Q: The target is a DUF4157 domain-containing protein, with this sequence: MQLRHVEKIAEDAGIGLKGIKIEIVRDAELIGKDLYGWADPKGNRILLYPDAFSSKENLVKTLGHERIHIYQTKTFGKPLAYEMLIEFEKGAYGSEDAWWEYFKRKGR

The starting binder is a nanobody, numbered sequentially along its chain: QLQLVESGGGLVQAGGSMRLSCAASGTIIIDIMGWHRQAPGKQRELVAKIDYDYTKYDDSVKGRFTISRDNTKNTVYLQMNSLKVEDTAVYYCAAHDIDSYRGYYWGQGTQVTVSS

Predicted structure:
């Protein structure tokens, strides 16, 4: 998957990436490990692991999920307790269906 | 820096039950914990994973295995019921650190052997 294609998918899903770098992790040892993405707010980047590319749905949901984590961490700081992590994940997981539904409507 | 200590493996008769535990060291916030297994001649595969409120199971273990975690102890558990010979494998604890981009940290593995 080329980076420009990933950026187009994010655009179609309404996921704003201004000032955010996308890095594709090409590590074959991570294939099939059910690990999808990671947000790095300090570096203003989102890492995509191999399993994020298993479907367009997984890619869109991963991009949206990690984008929410960048917003949360820049606004509230990184979680230092599990209660805060729980609220962050609730928000990020709660957004996933909306990103995917918007992508489907935009993309035909 | 994250260390994972698995316990609970061993030999069990088919139809039996076994509970695996994995404790993560340190004060690090861990967003994903889980269990993977590797049978002889096969690739390491997901068995079960748990996020804060989200669980996922491999189809071959649904209804027989239950994953849970205790965040006060940084510990994940795998309750394995109705064990079958095909569940024989080395079981690896996996954890994803909220601050690390390197993917999973892995335990050293614990052997589970199911005899007929």
């Amino acid at each position: 998957m080329q980076l420009r294609h990933v950026e187009k998918i994010a655009e179609d899903a309404g996921i704003g990436l201004k000032g955010i770098k996308i890095e594709i992790v090409r590590d074959a040892e991570l294939i099939g490990k059910d690990l999808y993405g990671w947000a790095d707010p300090k570096g203003n980047r989102i890492l995509l692991y191999p399993d994020a590319f298993s479907s367009k749905e997984n890619l869109v949901k991963t991009l949206g999920h990690e984008r929410i984590h960048i917003y949360q961490t820049k606004t509230f700081g990184k979680p230092l307790a599990y209660e805060m992590l729980i609220e962050f994940e609730k928000g990020a997981y709660g957004s996933e269906d909306a990103w995917w539904e918007y992508f489907k409507r935009k993309g035909r | 820096q994250l260390q994972l200590v698995e316990s609970g493996g061993g030999l069990v008769q088919a139809g039996g039950s076994m509970r695996l535990s994995c404790a993560a060291s340190g004060t690090i916030i861990i967003d994903i914990m889980g269990w993977h297994r590797q049978a002889p001649g096969k690739q390491r595969e997901l068995v079960a994973k748990i996020d804060y409120d989200y669980t996922k199971y491999d189809d071959s273990v649904k209804g027989r295995f239950t994953i849970s975690r205790d965040n006060t102890k940084n510990t994940v558990y795998l309750q394995m019921n109705s064990l079958k010979v095909e569940d024989t494998a080395v079981y690896y604890c996996a954890a994803h650190d909220i601050d690390s981009y390197r993917g999973y940290y892995w335990g050293q593995g614990t052997q589970v052997t199911v005899s007929s």

A: All the structures and effects on binding discussed here are computed, not measured.

Q: What happens when the binder takes D to T at position 51 and Y to L at position 104?

A: The mutant ranks lower, so the starting design remains the incumbent. There, D51 in CDR2 hydrogen-bonds to target Y93, while Y104 in CDR3 bonds to the backbone of target K33 and D34 and rests against K33 and L35. Leucine lacks tyrosine's hydroxyl, which may matter, but the mutant cannot be placed reliably on the target, and neither mutation can be singled out.

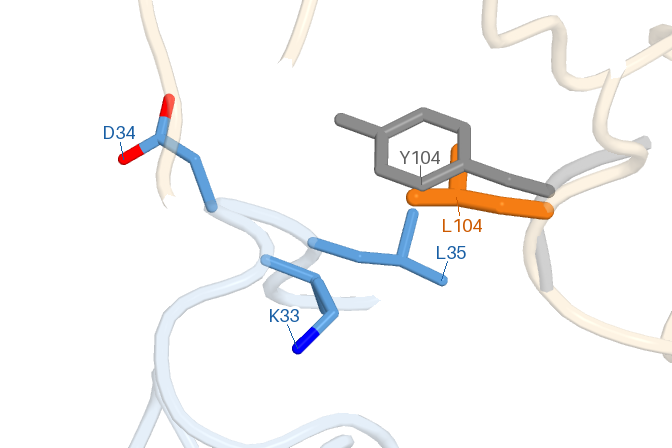
Y to L at position 104, with the old side chain gray, the new one orange, and target K33, D34 and L35 blue. Only one of the repeated predictions is pictured each time, with dashes for its possible hydrogen bonds; the text counts only contacts that most of the models share.

Q: And D to K at position 51, with S to W at position 100?

A: That pair is predicted to be damaging. The binder's D51 sits near the like-charged target E89, so lysine might seem attractive, and S100 makes a backbone hydrogen bond with target W38. The mutant's binding geometry is uncertain, leaving no evidence that the lysine finds a partner or the tryptophan fits.

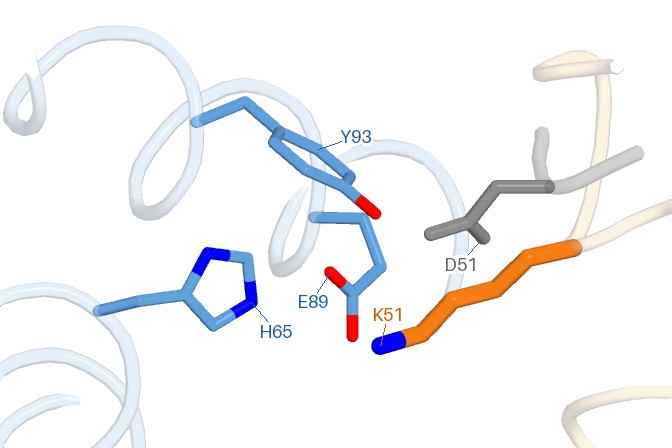
D to K at position 51, beside target H65, E89 and Y93.

Q: What if D to K at position 51 comes with R to F at position 102?

A: This also ranks lower, again without a dependable placement. The binder's R102 only grazes target Y49, so suspicion falls on the recurring loss of D51, though these pairs cannot prove it.

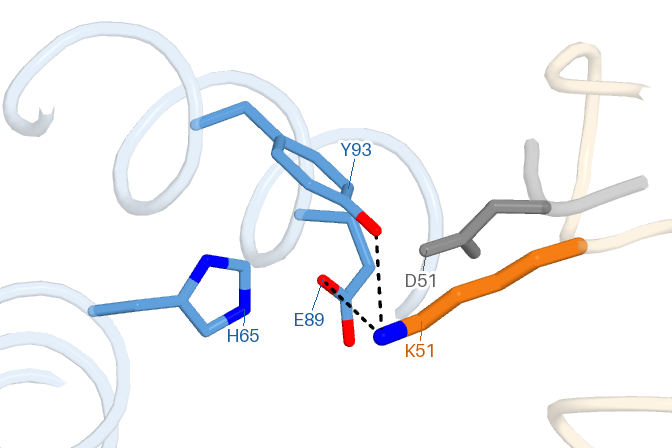
Target H65, E89 and Y93 around the mutation of D to K at position 51.

Q: How about I to L at position 29 and Y to R at position 54?

A: The mutant ranks far higher and becomes the incumbent. In CDR1, L29 keeps isoleucine's contacts with target L80, A81, Y82 and L85 and adds P79. In CDR2, R54 lies against target Y93, where Y54 has no steady partner. The binder's I98 also gains contact with target L85. Leucine's shape may suit this largely hydrophobic patch better, but either mutation could account for the gain.

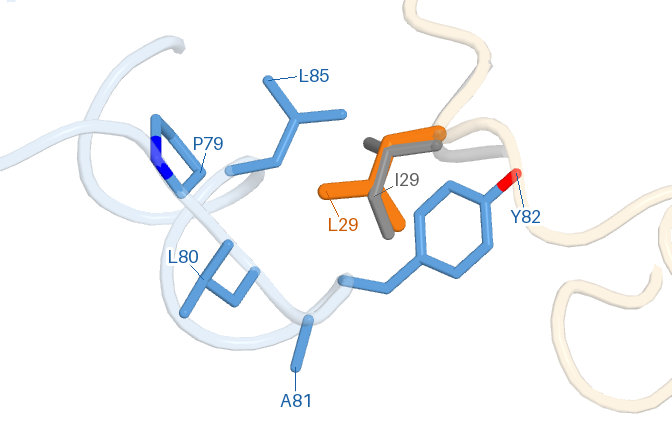
I to L at position 29, with target P79, L80, A81, Y82 and L85.

Q: What about Y to D at position 101 with G to N at position 103?

A: Together they are predicted to be very damaging. In the incumbent's CDR3, Y101 leans on target W38 and L47 and makes a backbone hydrogen bond with Y49, while G103 skims target L30, L35 and Y49. Added charge or bulk may fit poorly among these mostly nonpolar residues, but the mutant's arrangement is too uncertain to tell.

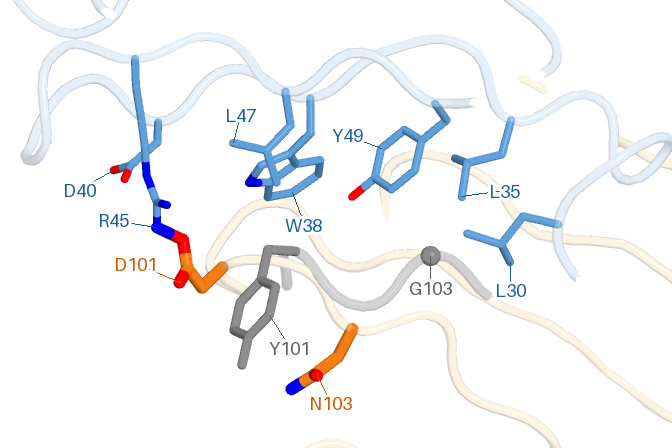
Y to D at position 101 and G to N at position 103, near target L30, L35, W38, L47 and Y49.

Q: And G to M at position 103 alone?

A: It ranks far lower. Methionine finds no lasting contact in place of glycine's light ones, and the neighbouring Y104 loses its hydrogen bond to the backbone of target D34. The loop probably depends on glycine's small size or backbone freedom here.

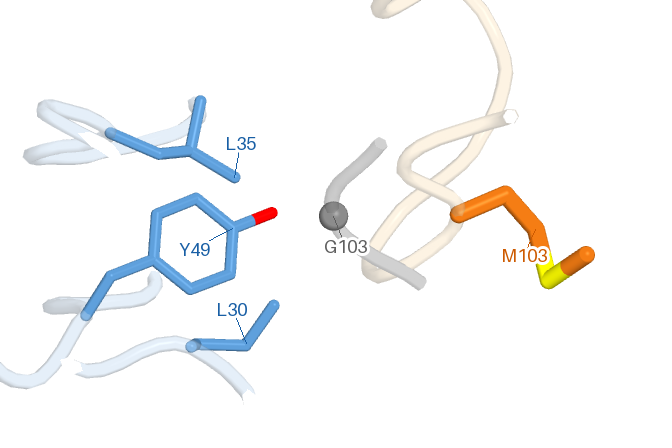
G to M at position 103, with target L30, L35 and Y49.

Q: How do I to G at position 98 and S to T at position 100 fare?

A: They rank far below the incumbent. Both original residues make backbone hydrogen bonds with target W38, and I98 also nestles against target P79 and L85. Glycine removes that hydrophobic side chain and may loosen CDR3, although no trustworthy complex emerges to show it, and threonine could contribute.

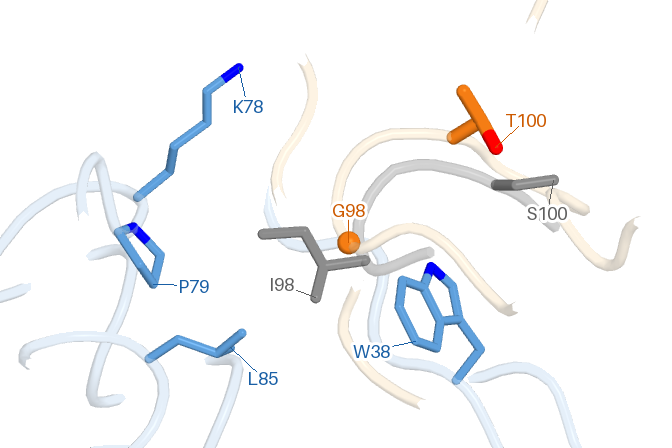
I to G at position 98 and S to T at position 100, with target W38, K78, P79 and L85.

Q: What of I to W at position 30 and Y to Q at position 52?

A: The prediction is strongly damaging, with no clear binding arrangement. The incumbent's I30 makes a backbone hydrogen bond with target Y82, and Y52 lies along a target helix, touching I86, E89, K90 and Y93. Glutamine may cover that surface less well than an aromatic ring, or tryptophan may disturb CDR1.

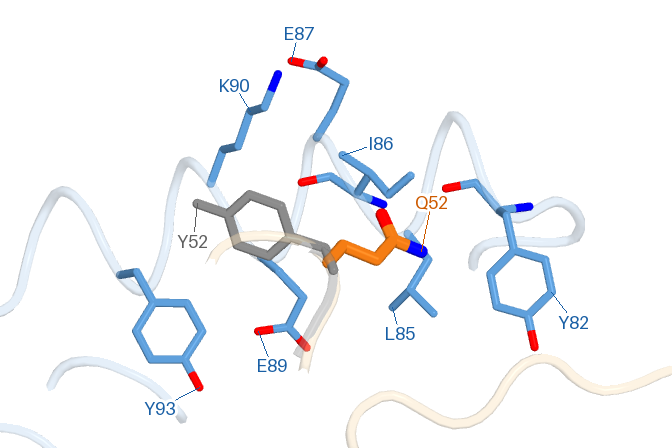
Y to Q at position 52, laid onto the earlier design's pose, near target I86, E89, K90 and Y93.

Q: What does D to S at position 51 do by itself?

A: It ranks far lower. Serine only brushes target Y93, losing aspartate's hydrogen bond and close contact. Farther away, the binder's H96 loses contact with target W38, and Y104 its bond to the backbone of target K33. This isolates position 51 and suggests that aspartate's hold on Y93 outweighs any repulsion from target E89.

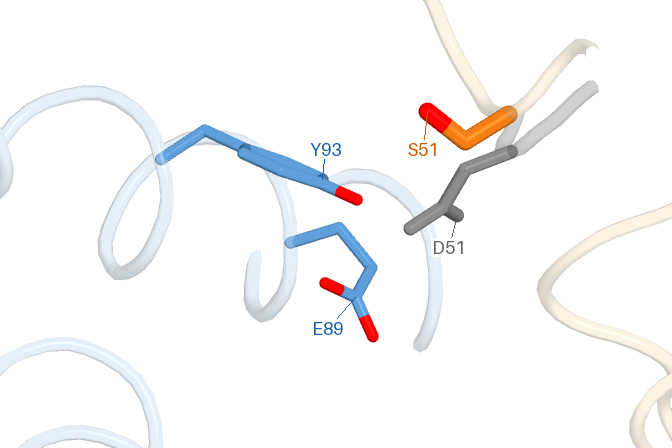
D to S at position 51, beside target E89 and Y93.

Q: And Y to L at position 101 with R to L at position 102?

A: That mutant is predicted to be highly damaging. It replaces the ring that meets target W38 and L47, along with an arginine at the edge of target Y49. The leucines cannot be located with confidence, so the contacts leave the cause open.

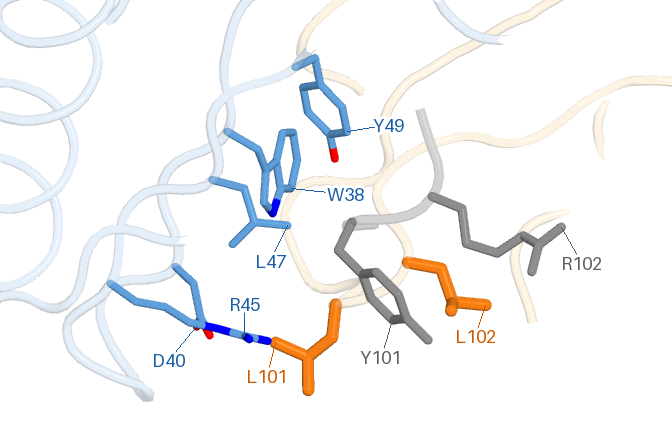
Y to L at position 101 and R to L at position 102, near target W38, L47 and Y49.

Q: How does D to P at position 51 combine with Y to L at position 104?

A: The combination ranks lower. P51 still touches target Y93, but without the hydrogen bond. L104 keeps target L35 while giving up contact with K33 and the bonds to the K33 and D34 backbone. Nonpolar contact alone seems an incomplete substitute at one or both sites.

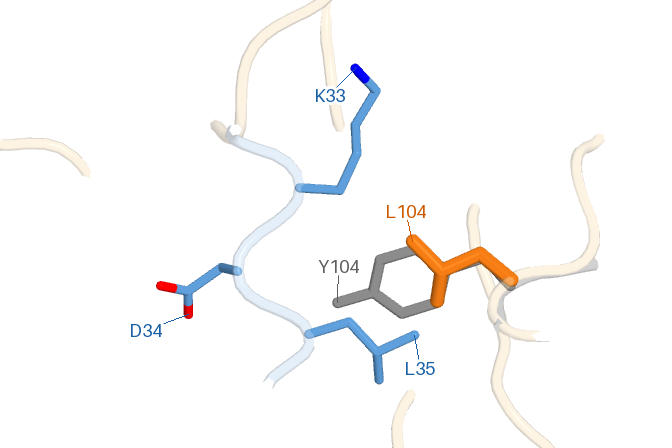
Y to L at position 104, facing target K33, D34 and L35.

Q: What about D to V at position 31?

A: It is predicted to be strongly advantageous, and this mutant is the new incumbent. The binder's D31 touches target L85 but puts a negative charge near E89. Valine sits against both, probably relieving repulsion while offering the helix a nonpolar surface. Elsewhere in the binder, H96 gains a hydrogen bond to target Y49, while I98 loses contact with target L85 and Y104 its bond to the target's D34 backbone.

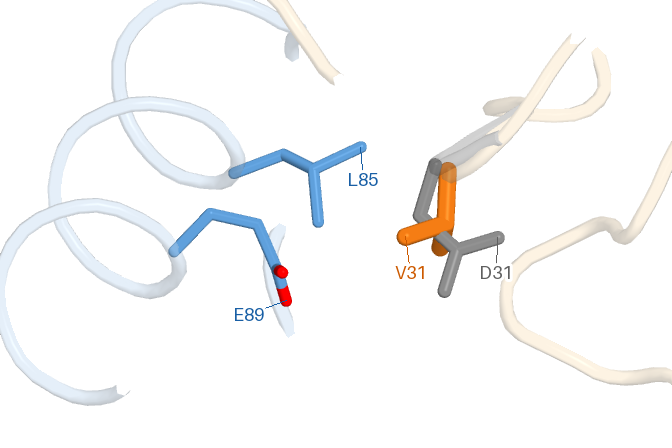
D to V at position 31, with target L85 and E89.

Q: How do Y to D at position 52 and I to W at position 98 compare?

A: They rank far lower. D52 keeps target I86 and K90 but loses E89 and Y93. W98 retains the backbone bond with target W38 and contact with P79, trading K78 for H69, L85 and F88. Meanwhile the binder's L29 loses target L80, A81 and Y82, although I28 and N71 make new contacts with that patch. The gains apparently fail to repay the losses.

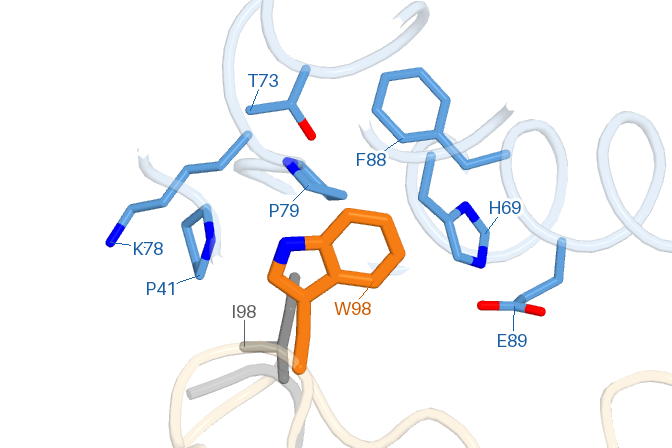
I to W at position 98, among target H69, K78, P79 and F88.

Q: And D to Y at position 51 with Y to L at position 104?

A: The pair is predicted to be severely damaging. Y51 still meets target Y93, and L104 still meets target K33 and L35, but both positions lose their hydrogen bonds. The binder's V31 also parts from target E89, and framework residues H36 and R44 lose interactions with target K33. The missing bonds may help seat the wider interface.

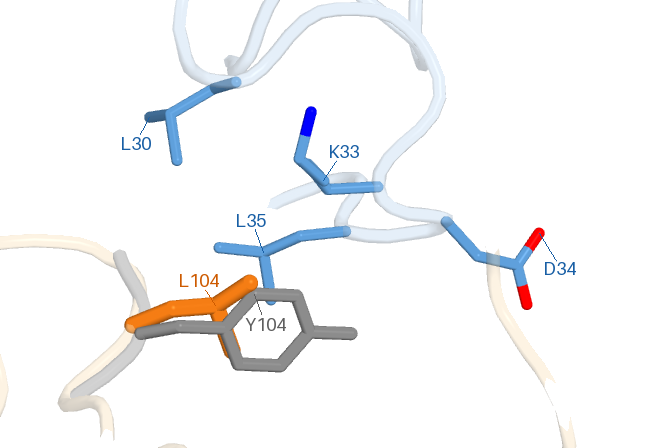
Y to L at position 104, near target L30, K33, D34 and L35.

Q: What does K to R at position 49 do?

A: It ranks lower. Arginine preserves this CDR2 residue's contact and salt bridge with target D34 but loses the hydrogen bond to its backbone, and the binder's D51 loses contact with target E89. Lysine's geometry appears to matter as well as its charge.

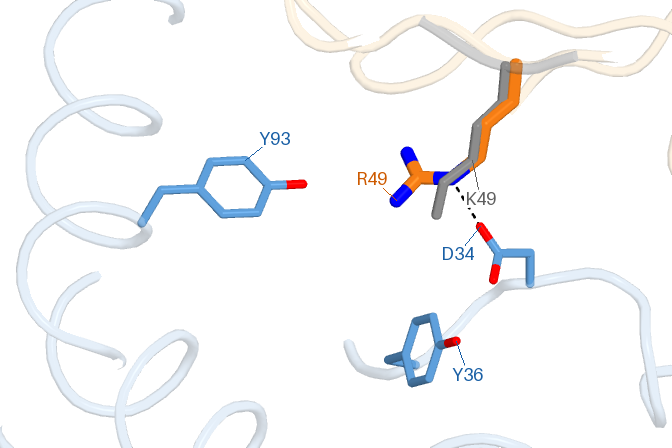
K to R at position 49, with target D34, Y36 and Y93.

Q: How about L to Y at position 29 and I to N at position 98?

A: This mutant ranks far lower, and its position on the target is unresolved. In the incumbent, L29 and I98 both touch target P79 and together cover the stretch from K78 to Y82. A bulkier ring or a polar amide could spoil that shared fit.

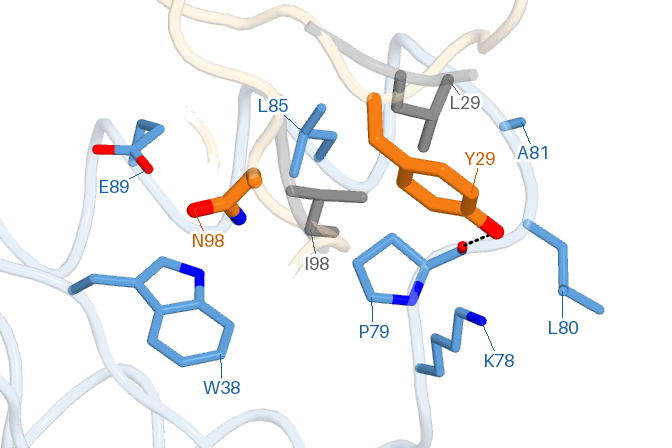
L to Y at position 29 and I to N at position 98, near target W38, K78, P79, L80 and L85.

Q: What happens with V to I at position 31 and Y to S at position 101?

A: The mutant ranks higher and takes over as incumbent. I31 keeps target L85 and E89, and S101 keeps both the contact with target W38 and the backbone bond with Y49, so the ring is dispensable here. The binder's H96 loses its hydrogen bond to target Y49. Isoleucine may fill its site better, but the contacts do not explain the gain or assign it to either mutation.

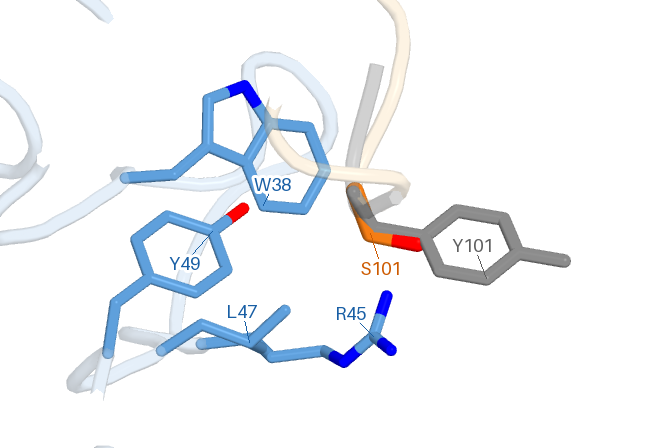
Y to S at position 101, with target W38, R45, L47 and Y49.

Q: And I to R at position 28 with L to I at position 29?

A: They are predicted to be very damaging, and no reliable complex results. The incumbent's I28 has only glancing contact with target Y82, whereas L29 spans target P79 through Y82 and L85. Isoleucine at 29 misses P79 in the starting design and may do so again, but the new charge could also be responsible.

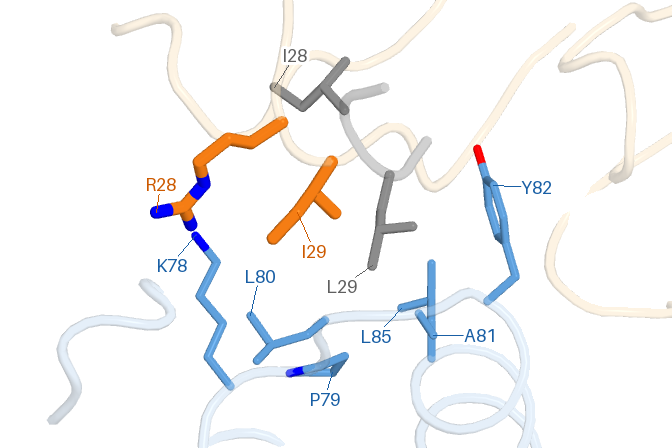
I to R at position 28 and L to I at position 29, laid onto the earlier design's pose, near target P79, L80, A81, Y82 and L85.

Q: Which design ranks highest overall?

A: The one carrying I to L at position 29, D to I at position 31, Y to R at position 54 and Y to S at position 101. It ranks far above the start, with a confidently predicted interface. Its sequence is: QLQLVESGGGLVQAGGSMRLSCAASGTILIIIMGWHRQAPGKQRELVAKIDYDRTKYDDSVKGRFTISRDNTKNTVYLQMNSLKVEDTAVYYCAAHDIDSSRGYYWGQGTQVTVSS

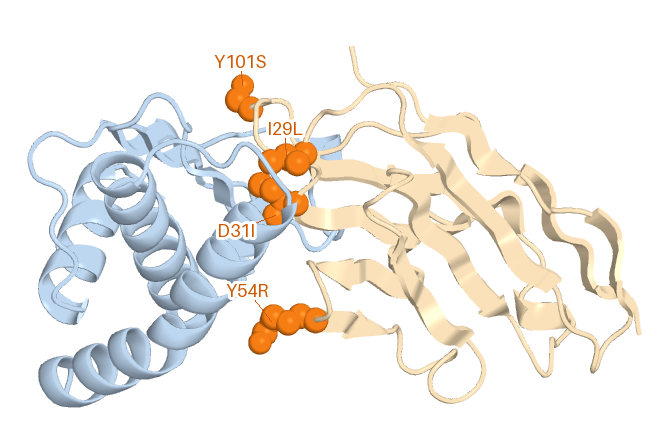
The whole final complex, with the target pale blue, the binder pale orange, and side chains that differ from the start as orange spheres.

Q: What does this target want from a binder?

A: In CDR1, the predictions favor aliphatic side chains: leucine at 29 against the target patch around P79 and L85, and valine or isoleucine at 31 against target L85 and E89. In CDR2, they favor K49 pairing with target D34, D51 hydrogen-bonding to target Y93, and Y52 and R54 along that helix. In CDR3, they favor I98 beside target P79, backbone bonds from 98 and 101 to target W38 and Y49, glycine at 103, and Y104 bonding to the target's K33 backbone. Evidence is clearest at binder positions 31, 49, 51 and 103, where single mutations isolate the effect.

The predictions argue against aspartate at 31, bulk at 103, and substitutions that keep a contact but sacrifice the hydrogen bond at 49, 51 or 104. Charge near target E89 needs judging site by site: removing the binder's aspartate is favored at 31, yet every mutant that replaces the one at 51 ranks lower.